Q: What surface does this 80-residue minibinder cover on its target, a DUF2924 domain-containing protein from Alphaproteobacteria?

Target sequence: MTETCAIAIDFEVHKTIENARRGFSETPNEALRRLLGIDTTRSAKPKPPTGKPWRGKGVALASGTLLRMDYNGVEYTGEISNAAWQVEGRTFHSPSAAAGGIAKTKSAKSVALNGWNYWMVKRPGDSDWRALKDLKA

Starting binder: SMTIEELIERIKELNLKAYEVIMEHKDEIESMSLEELTEKFEELESKFEEMDKYSEDENEAILLFMKYVEEVFNIKLAQQ

A model of the two together, with the target as the first chain:
């Protein structure tokens, strides 16, 4: 499943890793992932989801699901919170409402988008971002 | 800060078709429960799956109508 490799490190690198370890139960690799900011839901202690999930088209996104999309070179981020799409300080209730509500063309005009084609999501417990459209049955 | 009437007036300036649809359905939408409004979001979201069937102006009108419905929802939610 997970491939590993070996690298040679000097004493100061080794010491830094060992100083970061939280005890024998945390391996050097786990400490290094934490130091490097490789903080997937697999390596982090996920917060328990609180609040209602958002549901649509047979997909459920738990509260705490992270949201991201890129449009015209601009990245928009947000979170599912209590069944709502909280994106950049605004509240929406569907992926297309969120996408069209926040995305702007180069001329700063609103644009209608099928949000299922644009959002990437990362649910609590997911190891990677997933395209929203790929979660549909 | 912005009232429903102010939002509707802004929508009228942007897209007359959206304004006309809003005024045709205003009483119905504003009388809906939060649960009924949630079902309305699902209905409107489904129209975006078929965006290619509509003109750019019609798709803008659908988006603006959805923004109106969301504002109604948010006002009702704040009143709970």
């Amino acid at each position: 499943m997970t491939e590993t490799c070996a690298i040679a490190i000097d004493f100061e690198v080794h010491k830094t890793i060992e100083n970061a370890r939280r005890g024998f139960s945390e391996t050097p690799n786990e400490a290094l992932r934490r130091l490097l900011g490789i903080d997937t839901t697999r390596s982090a202690k996920p917060k328990p989801p609180t609040g209602k999930p958002w549901r649509g088209k047979g997909v459920a996104l738990a509260s705490g699901t992270l949201l991201r999309m890129d449009y015209n070179g601009v990245e928009y981020t947000g979170e599912i919170s209590n069944a709502a799409w909280q994106v950049e300080g605004r509240t929406f209730h569907s992926p297309s409402a969120a996408a069209g509500g926040i995305a702007k063309t180069k001329s700063a005009k609103s644009v209608a988008l099928n949000g299922w084609n644009y959002w990437m999501v990362k649910r609590p417990g997911d190891s990677d971002w997933r395209a929203l459209k790929d979660l549909k049955a | 800060s912005m009232t429903i009437e102010e939002l509707i007036e802004r929508i009228k300036e942007l897209n007359l078709k959206a304004y006309e649809v809003i005024m045709e359905h205003k009483d119905e939408i504003e009388s809906m429960s939060l649960e009924e409004l949630t079902e309305k979001f699902e209905e409107l979201e489904s129209k975006f799956e078929e965006m290619d069937k509509y003109s750019e102006d019609e798709n803008e009108a659908i988006l603006l109508f959805m923004k109106y419905v969301e504002e109604v929802f948010n006002i009702k939610l704040a009143q709970q």

A: It covers a patch running from the target's strand residue F92, through loop residues H93 and S94, to helical P95, S96, A97 and G100. Nearby are W116 and the loop residues K57 and A112 to N114. The binder meets this surface with its third and fourth helices. Every structure and outcome here is computed, with no experiment to confirm it.

Q: Are the binder changes F48Y and E70D likely to make it stickier toward the target?

A: No, likely far less sticky. In the starting design, F48 on helix 3 rests against target S96 and N114, while E70 on helix 4 touches F92 and hydrogen-bonds to the H93 backbone. The mutant has no reliable pose, so either the added hydroxyl or the shorter acid could be responsible.

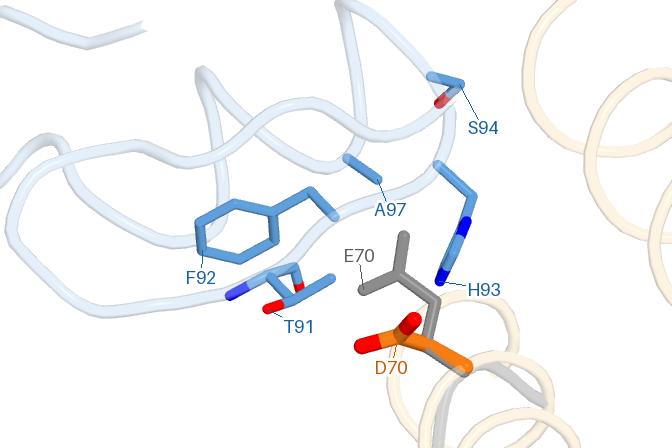
E70D near target T91 to S94, overlaid on the earlier pose, with the old side chain gray, the new one orange and target residues blue. The close-ups each come from a single predicted structure, whose polar contacts are dashed; a bond that most other predictions lack is treated as absent in the text.

Q: Say whether L63V, K67I and E70N together raise predicted binding.

A: They do, and this becomes the best design so far. All sit on helix 4. V63 keeps leucine's contacts with target G100 and A112. K67 had no stable partner, whereas I67 lies against A97 and G101, small residues that plausibly suit a nonpolar neighbor. N70 retains the F92 contact and H93 backbone bond and adds a bond to the T91 backbone, which binder N74 now also bonds. A few helix 3 contacts drop away, and no single change can be credited.

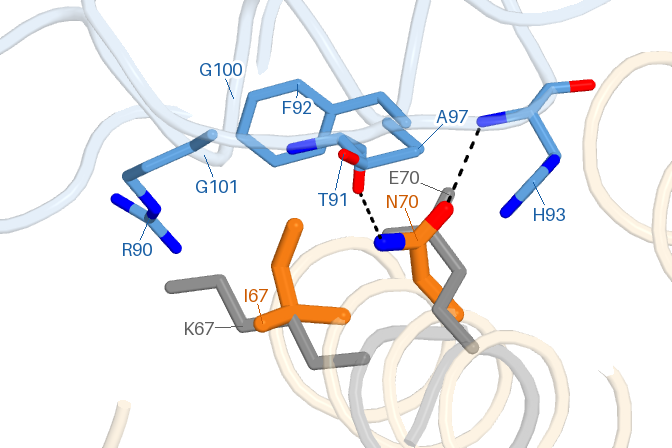
E70N and K67I beside target T91, F92, H93, A97 and G101.

Q: Would N74L be expected to disrupt binding?

A: Yes, severely. N74 on helix 4 hydrogen-bonds to target H93 and the T91 backbone. Leucine still touches T91 but has no polar group to make those bonds, which probably explains the loss.

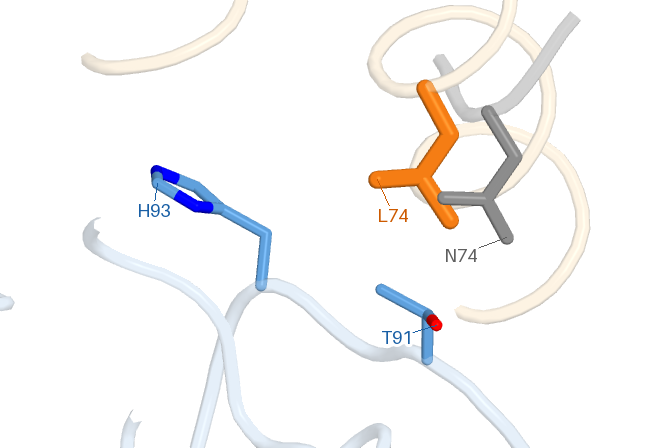
N74L beside target T91 and H93.

Q: Are E45N and E60M likely to make the binder stickier?

A: No, likely much less sticky, with no dependable pose. E45 on helix 3 lies over target S94, P95 and S96, bonding to both serines and the S96 backbone, while E60 only grazes S110 and A112. Losing the well-connected acid is the likelier cause, though it is not isolated.

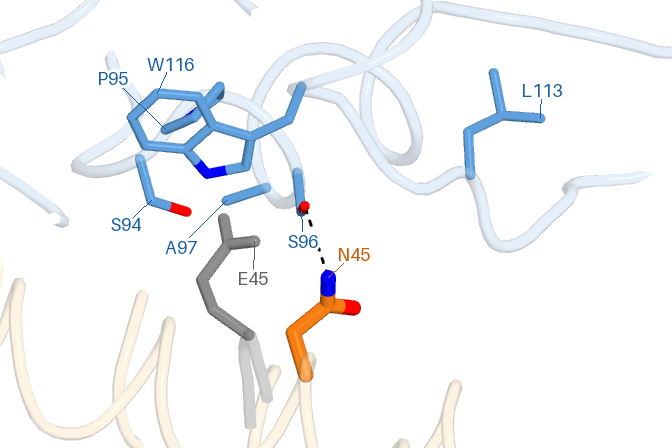
E45N near target S94, P95, S96 and W116.

Q: Say whether E45D with I62L raises predicted binding.

A: It does, and both changes join the best design so far. D45 keeps the negative charge on a shorter side chain and hydrogen-bonds to target S96 and W116, giving up glutamate's S94 and P95 contacts. A compact carboxylate may fit well between the serine hydroxyl and tryptophan NH. Position 62 has no lasting target contact either way, but could contribute indirectly.

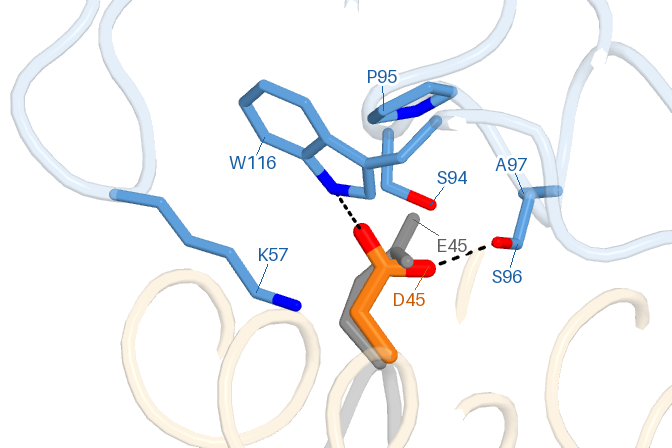
E45D among target S94, P95, S96 and W116.

Q: Would E42D, L64F and N70P be expected to disrupt binding?

A: Yes, badly, and the pose becomes uncertain. Beforehand, E42 brushes target G56, L64 touches S110, and N70 bonds to the T91 and H93 backbones. Proline cannot make those bonds and tends to distort helices, making it a suspect, although the other changes may matter too.

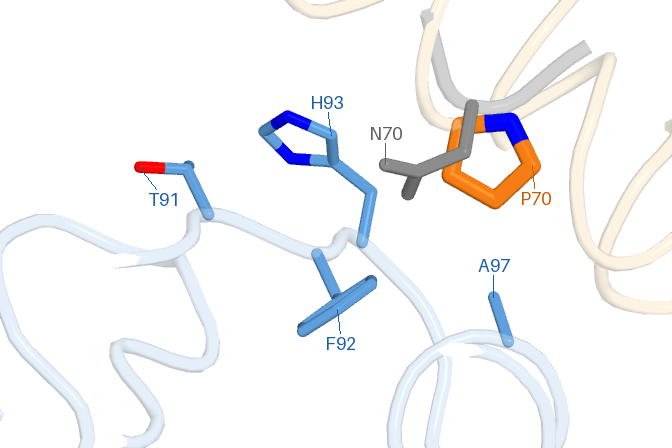
N70P near target T91, F92 and H93, overlaid on the earlier pose.

Q: Are N70V and F73N likely to make the binder stickier?

A: No, likely far less sticky, with no trustworthy placement. Valine removes N70's ability to bond to the target backbone, and asparagine removes the F73 ring that lies against target H93. Either loss could loosen helix 4.

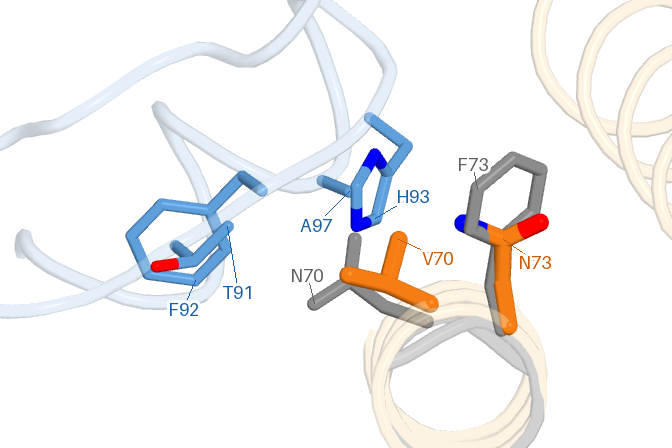
N70V and F73N near target T91, F92 and H93, overlaid on the earlier pose.

Q: Say whether E49T with M66E raises predicted binding.

A: It doesn't; it lowers it. E49 on helix 3 forms salt bridges with target K57 and K136, whereas T49 merely skims N114. E66 on helix 4 keeps methionine's contacts with S96 and A97 and adds hydrogen bonds to S94 and the A97 backbone. These may not repay the lost salt bridges or the cost of taking a charge out of water.

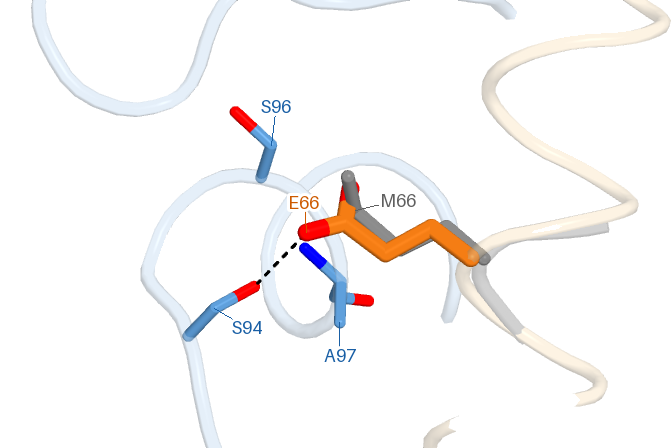
M66E beside target S94, S96 and A97.

Q: Would F41Y, E42D and N59Q be expected to disrupt binding?

A: Yes, heavily, leaving no credible pose. F41 on helix 3 sits against target H93 and S94, while E42 and N59 make only glancing contact with G56 and A112. Tyrosine's hydroxyl may fit poorly, but E42D also appeared in an earlier mutant that fared badly, so the cause stays open.

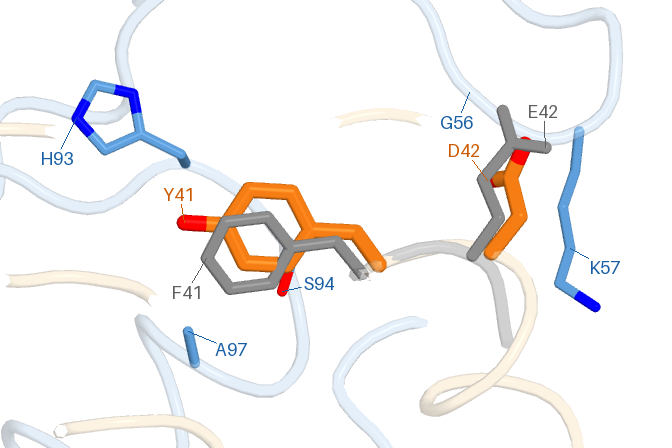
F41Y and E42D near target G56, K57, H93 and S94.

Q: Is L77Y likely to make the binder stickier?

A: No, likely about unchanged, so it is not kept. L77 on helix 4 hardly reaches target H93. Tyrosine rests on H93 and A84 and bonds to the N82 backbone, yet these extra contacts bring no clear predicted gain.

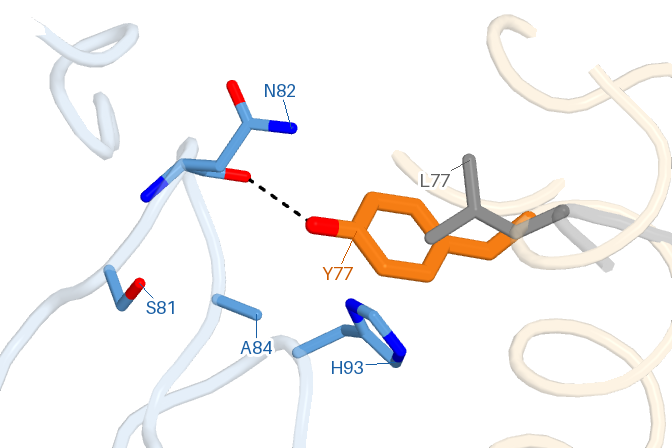
L77Y beside target N82, A84 and H93.

Q: Say whether F48W, E60Q and I67K raise predicted binding.

A: They don't; they lower it sharply. W48 meets the same target residues as phenylalanine, S96 and A112 to N114. Q60 loses glutamate's contact with K109, and K67 trades the G101 contact for a place near positively charged R90. Binder V63 also leaves G100. Charge repulsion and the bulkier ring are both plausible causes.

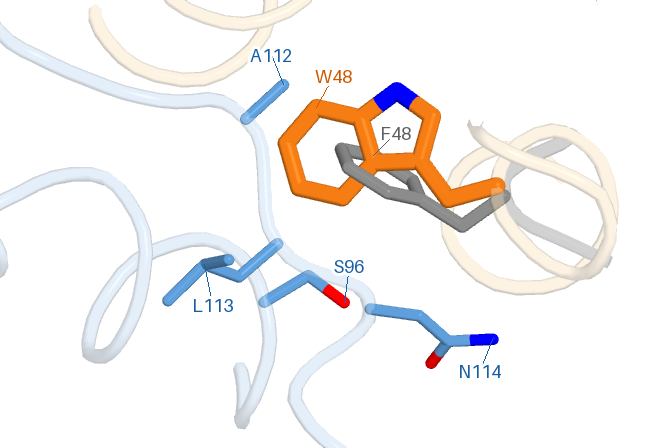
F48W beside target S96, A112, L113 and N114.

Q: Would E49N, M51D and E60H be expected to disrupt binding?

A: Yes, greatly, and no convincing pose remains. The changes remove the acid that pairs with target K57 and K136, put a charge where M51 meets nonpolar A112, and replace the glutamate beside K109. Any of these could contribute.

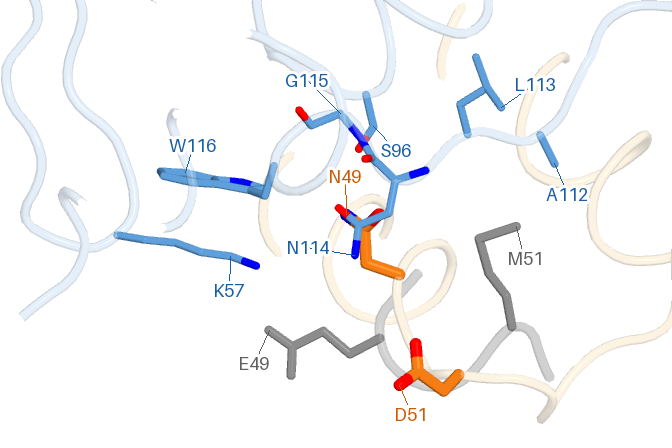
E49N and M51D near target K57 and A112 to N114, overlaid on the earlier pose.

Q: Is L14V likely to make the binder stickier?

A: No, likely much the same, and leucine stays. L14 on helix 1 only brushes target A108. The smaller valine loses that touch, which apparently matters little.

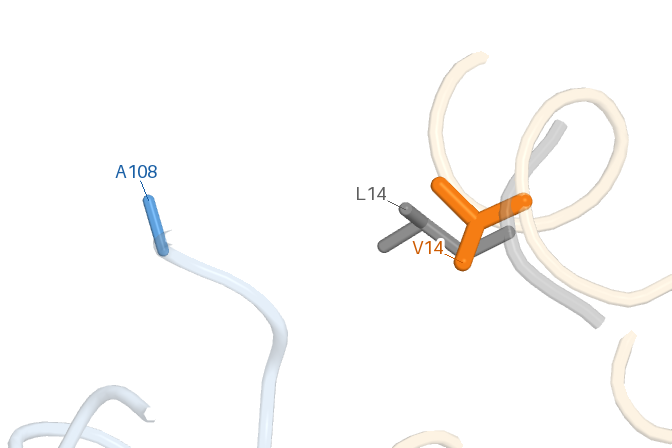
L14V near target A108.

Q: Say whether R10K raises predicted binding.

A: It doesn't; binding is about flat, and arginine stays. R10, also on helix 1, just reaches target A108. Lysine keeps the charge but has no persistent contact, again suggesting that this helix is peripheral.

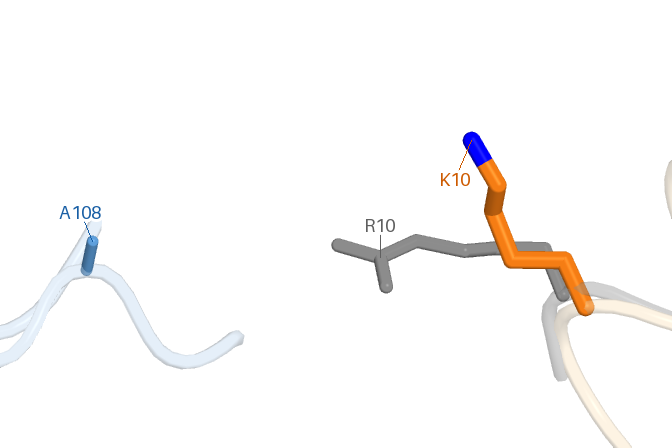
R10K near target A108.

Q: Would L14H, F48M and N74V be expected to disrupt binding?

A: Yes, severely, with no reliable pose. Position 14 loses a leucine that scarcely meets the target, and position 48 loses the ring covering S96 and A112 to N114. Valine at 74 cannot bond to T91 or H93. That echoes N74L, although here the blame cannot be divided.

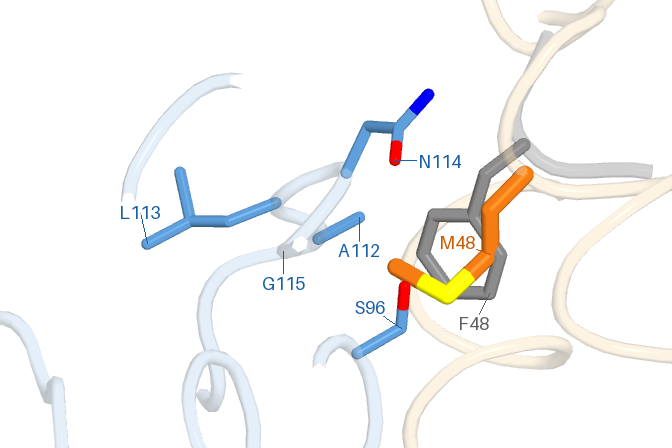
F48M near target S96 and A112 to N114, overlaid on the earlier pose.

Q: Is N74Q likely to make the binder stickier?

A: No, likely far less sticky. Glutamine touches target T91 and H93 but makes neither of asparagine's hydrogen bonds. It carries the same amide one carbon farther out, so this position seems to need the right reach as well as polarity.

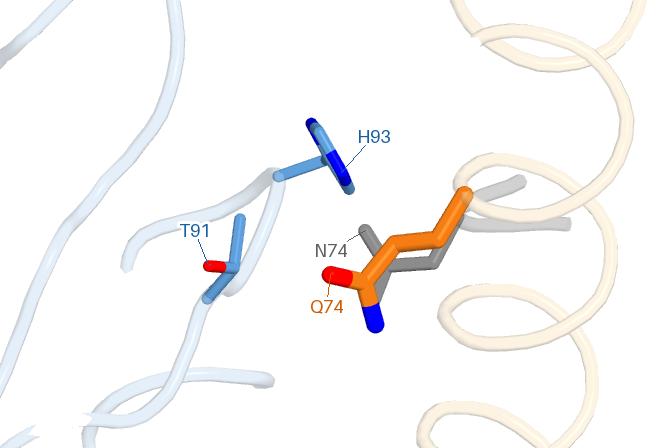
N74Q beside target T91 and H93.

Q: Say whether S46W raises predicted binding.

A: It doesn't; binding is roughly level, so serine remains. S46 on helix 3 lightly touches target K57, and tryptophan lies more fully against it. Covering a flexible surface lysine may simply be worth little.

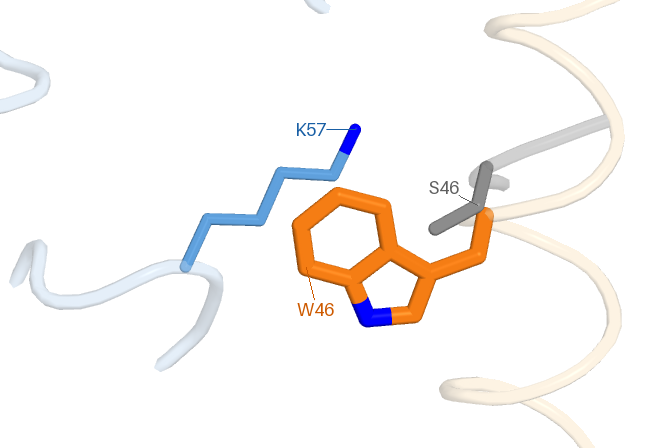
S46W beside target K57.

Q: Would V63L be expected to disrupt binding?

A: No, it is predicted to enhance binding, and it is kept. The starting leucine returns and touches target G100 and A112, as valine does. Elsewhere in the binder, E42 gains a bond to the K57 backbone and D45 gains contact and a bond with S94, while F48 leaves L113 and I67 leaves G101. Leucine's longer reach and greater liking for helices may seat the binder better. This also suggests that the earlier gain came despite L63V.

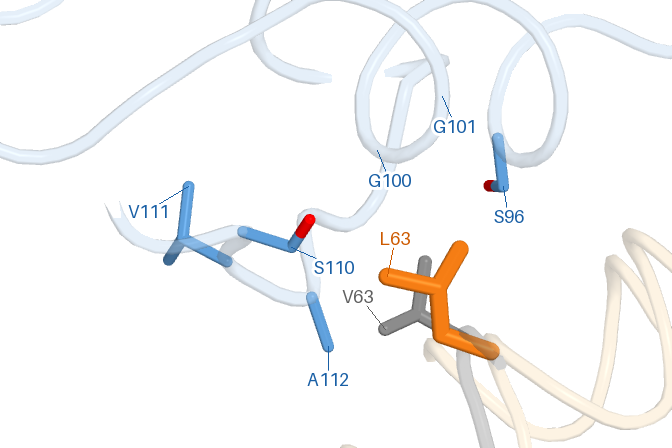
V63L near target G100, G101, V111 and A112.

Q: Which design comes out best overall?

A: That last mutant, which differs from the start by E45D, I62L, K67I and E70N. Its predicted binding is far better than the start's, and its interface is modelled with confidence.

Final binder: SMTIEELIERIKELNLKAYEVIMEHKDEIESMSLEELTEKFEELDSKFEEMDKYSEDENEALLLFMIYVNEVFNIKLAQQ

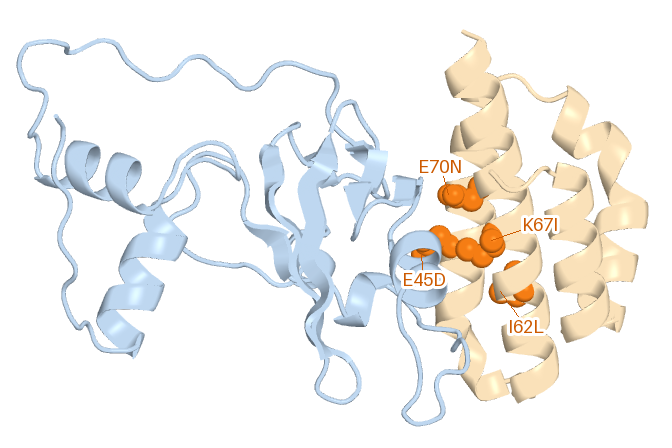
The whole final complex, with the target pale blue, the binder pale orange and side chains that differ from the start as orange spheres.

Q: What does this target want from a binder?

A: The predictions favor short polar side chains at precise positions. Binder D45 supplies an acid for target S94, S96 and W116, while N70 and N74 supply amides for T91 and H93. The evidence is clearest at 74, where both leucine and glutamine fare far worse alone.

Around these, the predictions favor nonpolar cover: binder F41 and F73 on target H93, F48 and M51 on the loop from A112 to N114, and M66 on S96 and A97. Leucine is preferred to valine at 63, over G100 and A112, and E49 provides a salt bridge to K57.

They argue against altering N74 and, less firmly because those changes came in groups, against removing the acids at 45 and 49, replacing the phenylalanines or N70, or putting charges at 51, 66 and 67. Larger rings at 46 and 77 and conservative swaps on helix 1 offer no clear predicted benefit.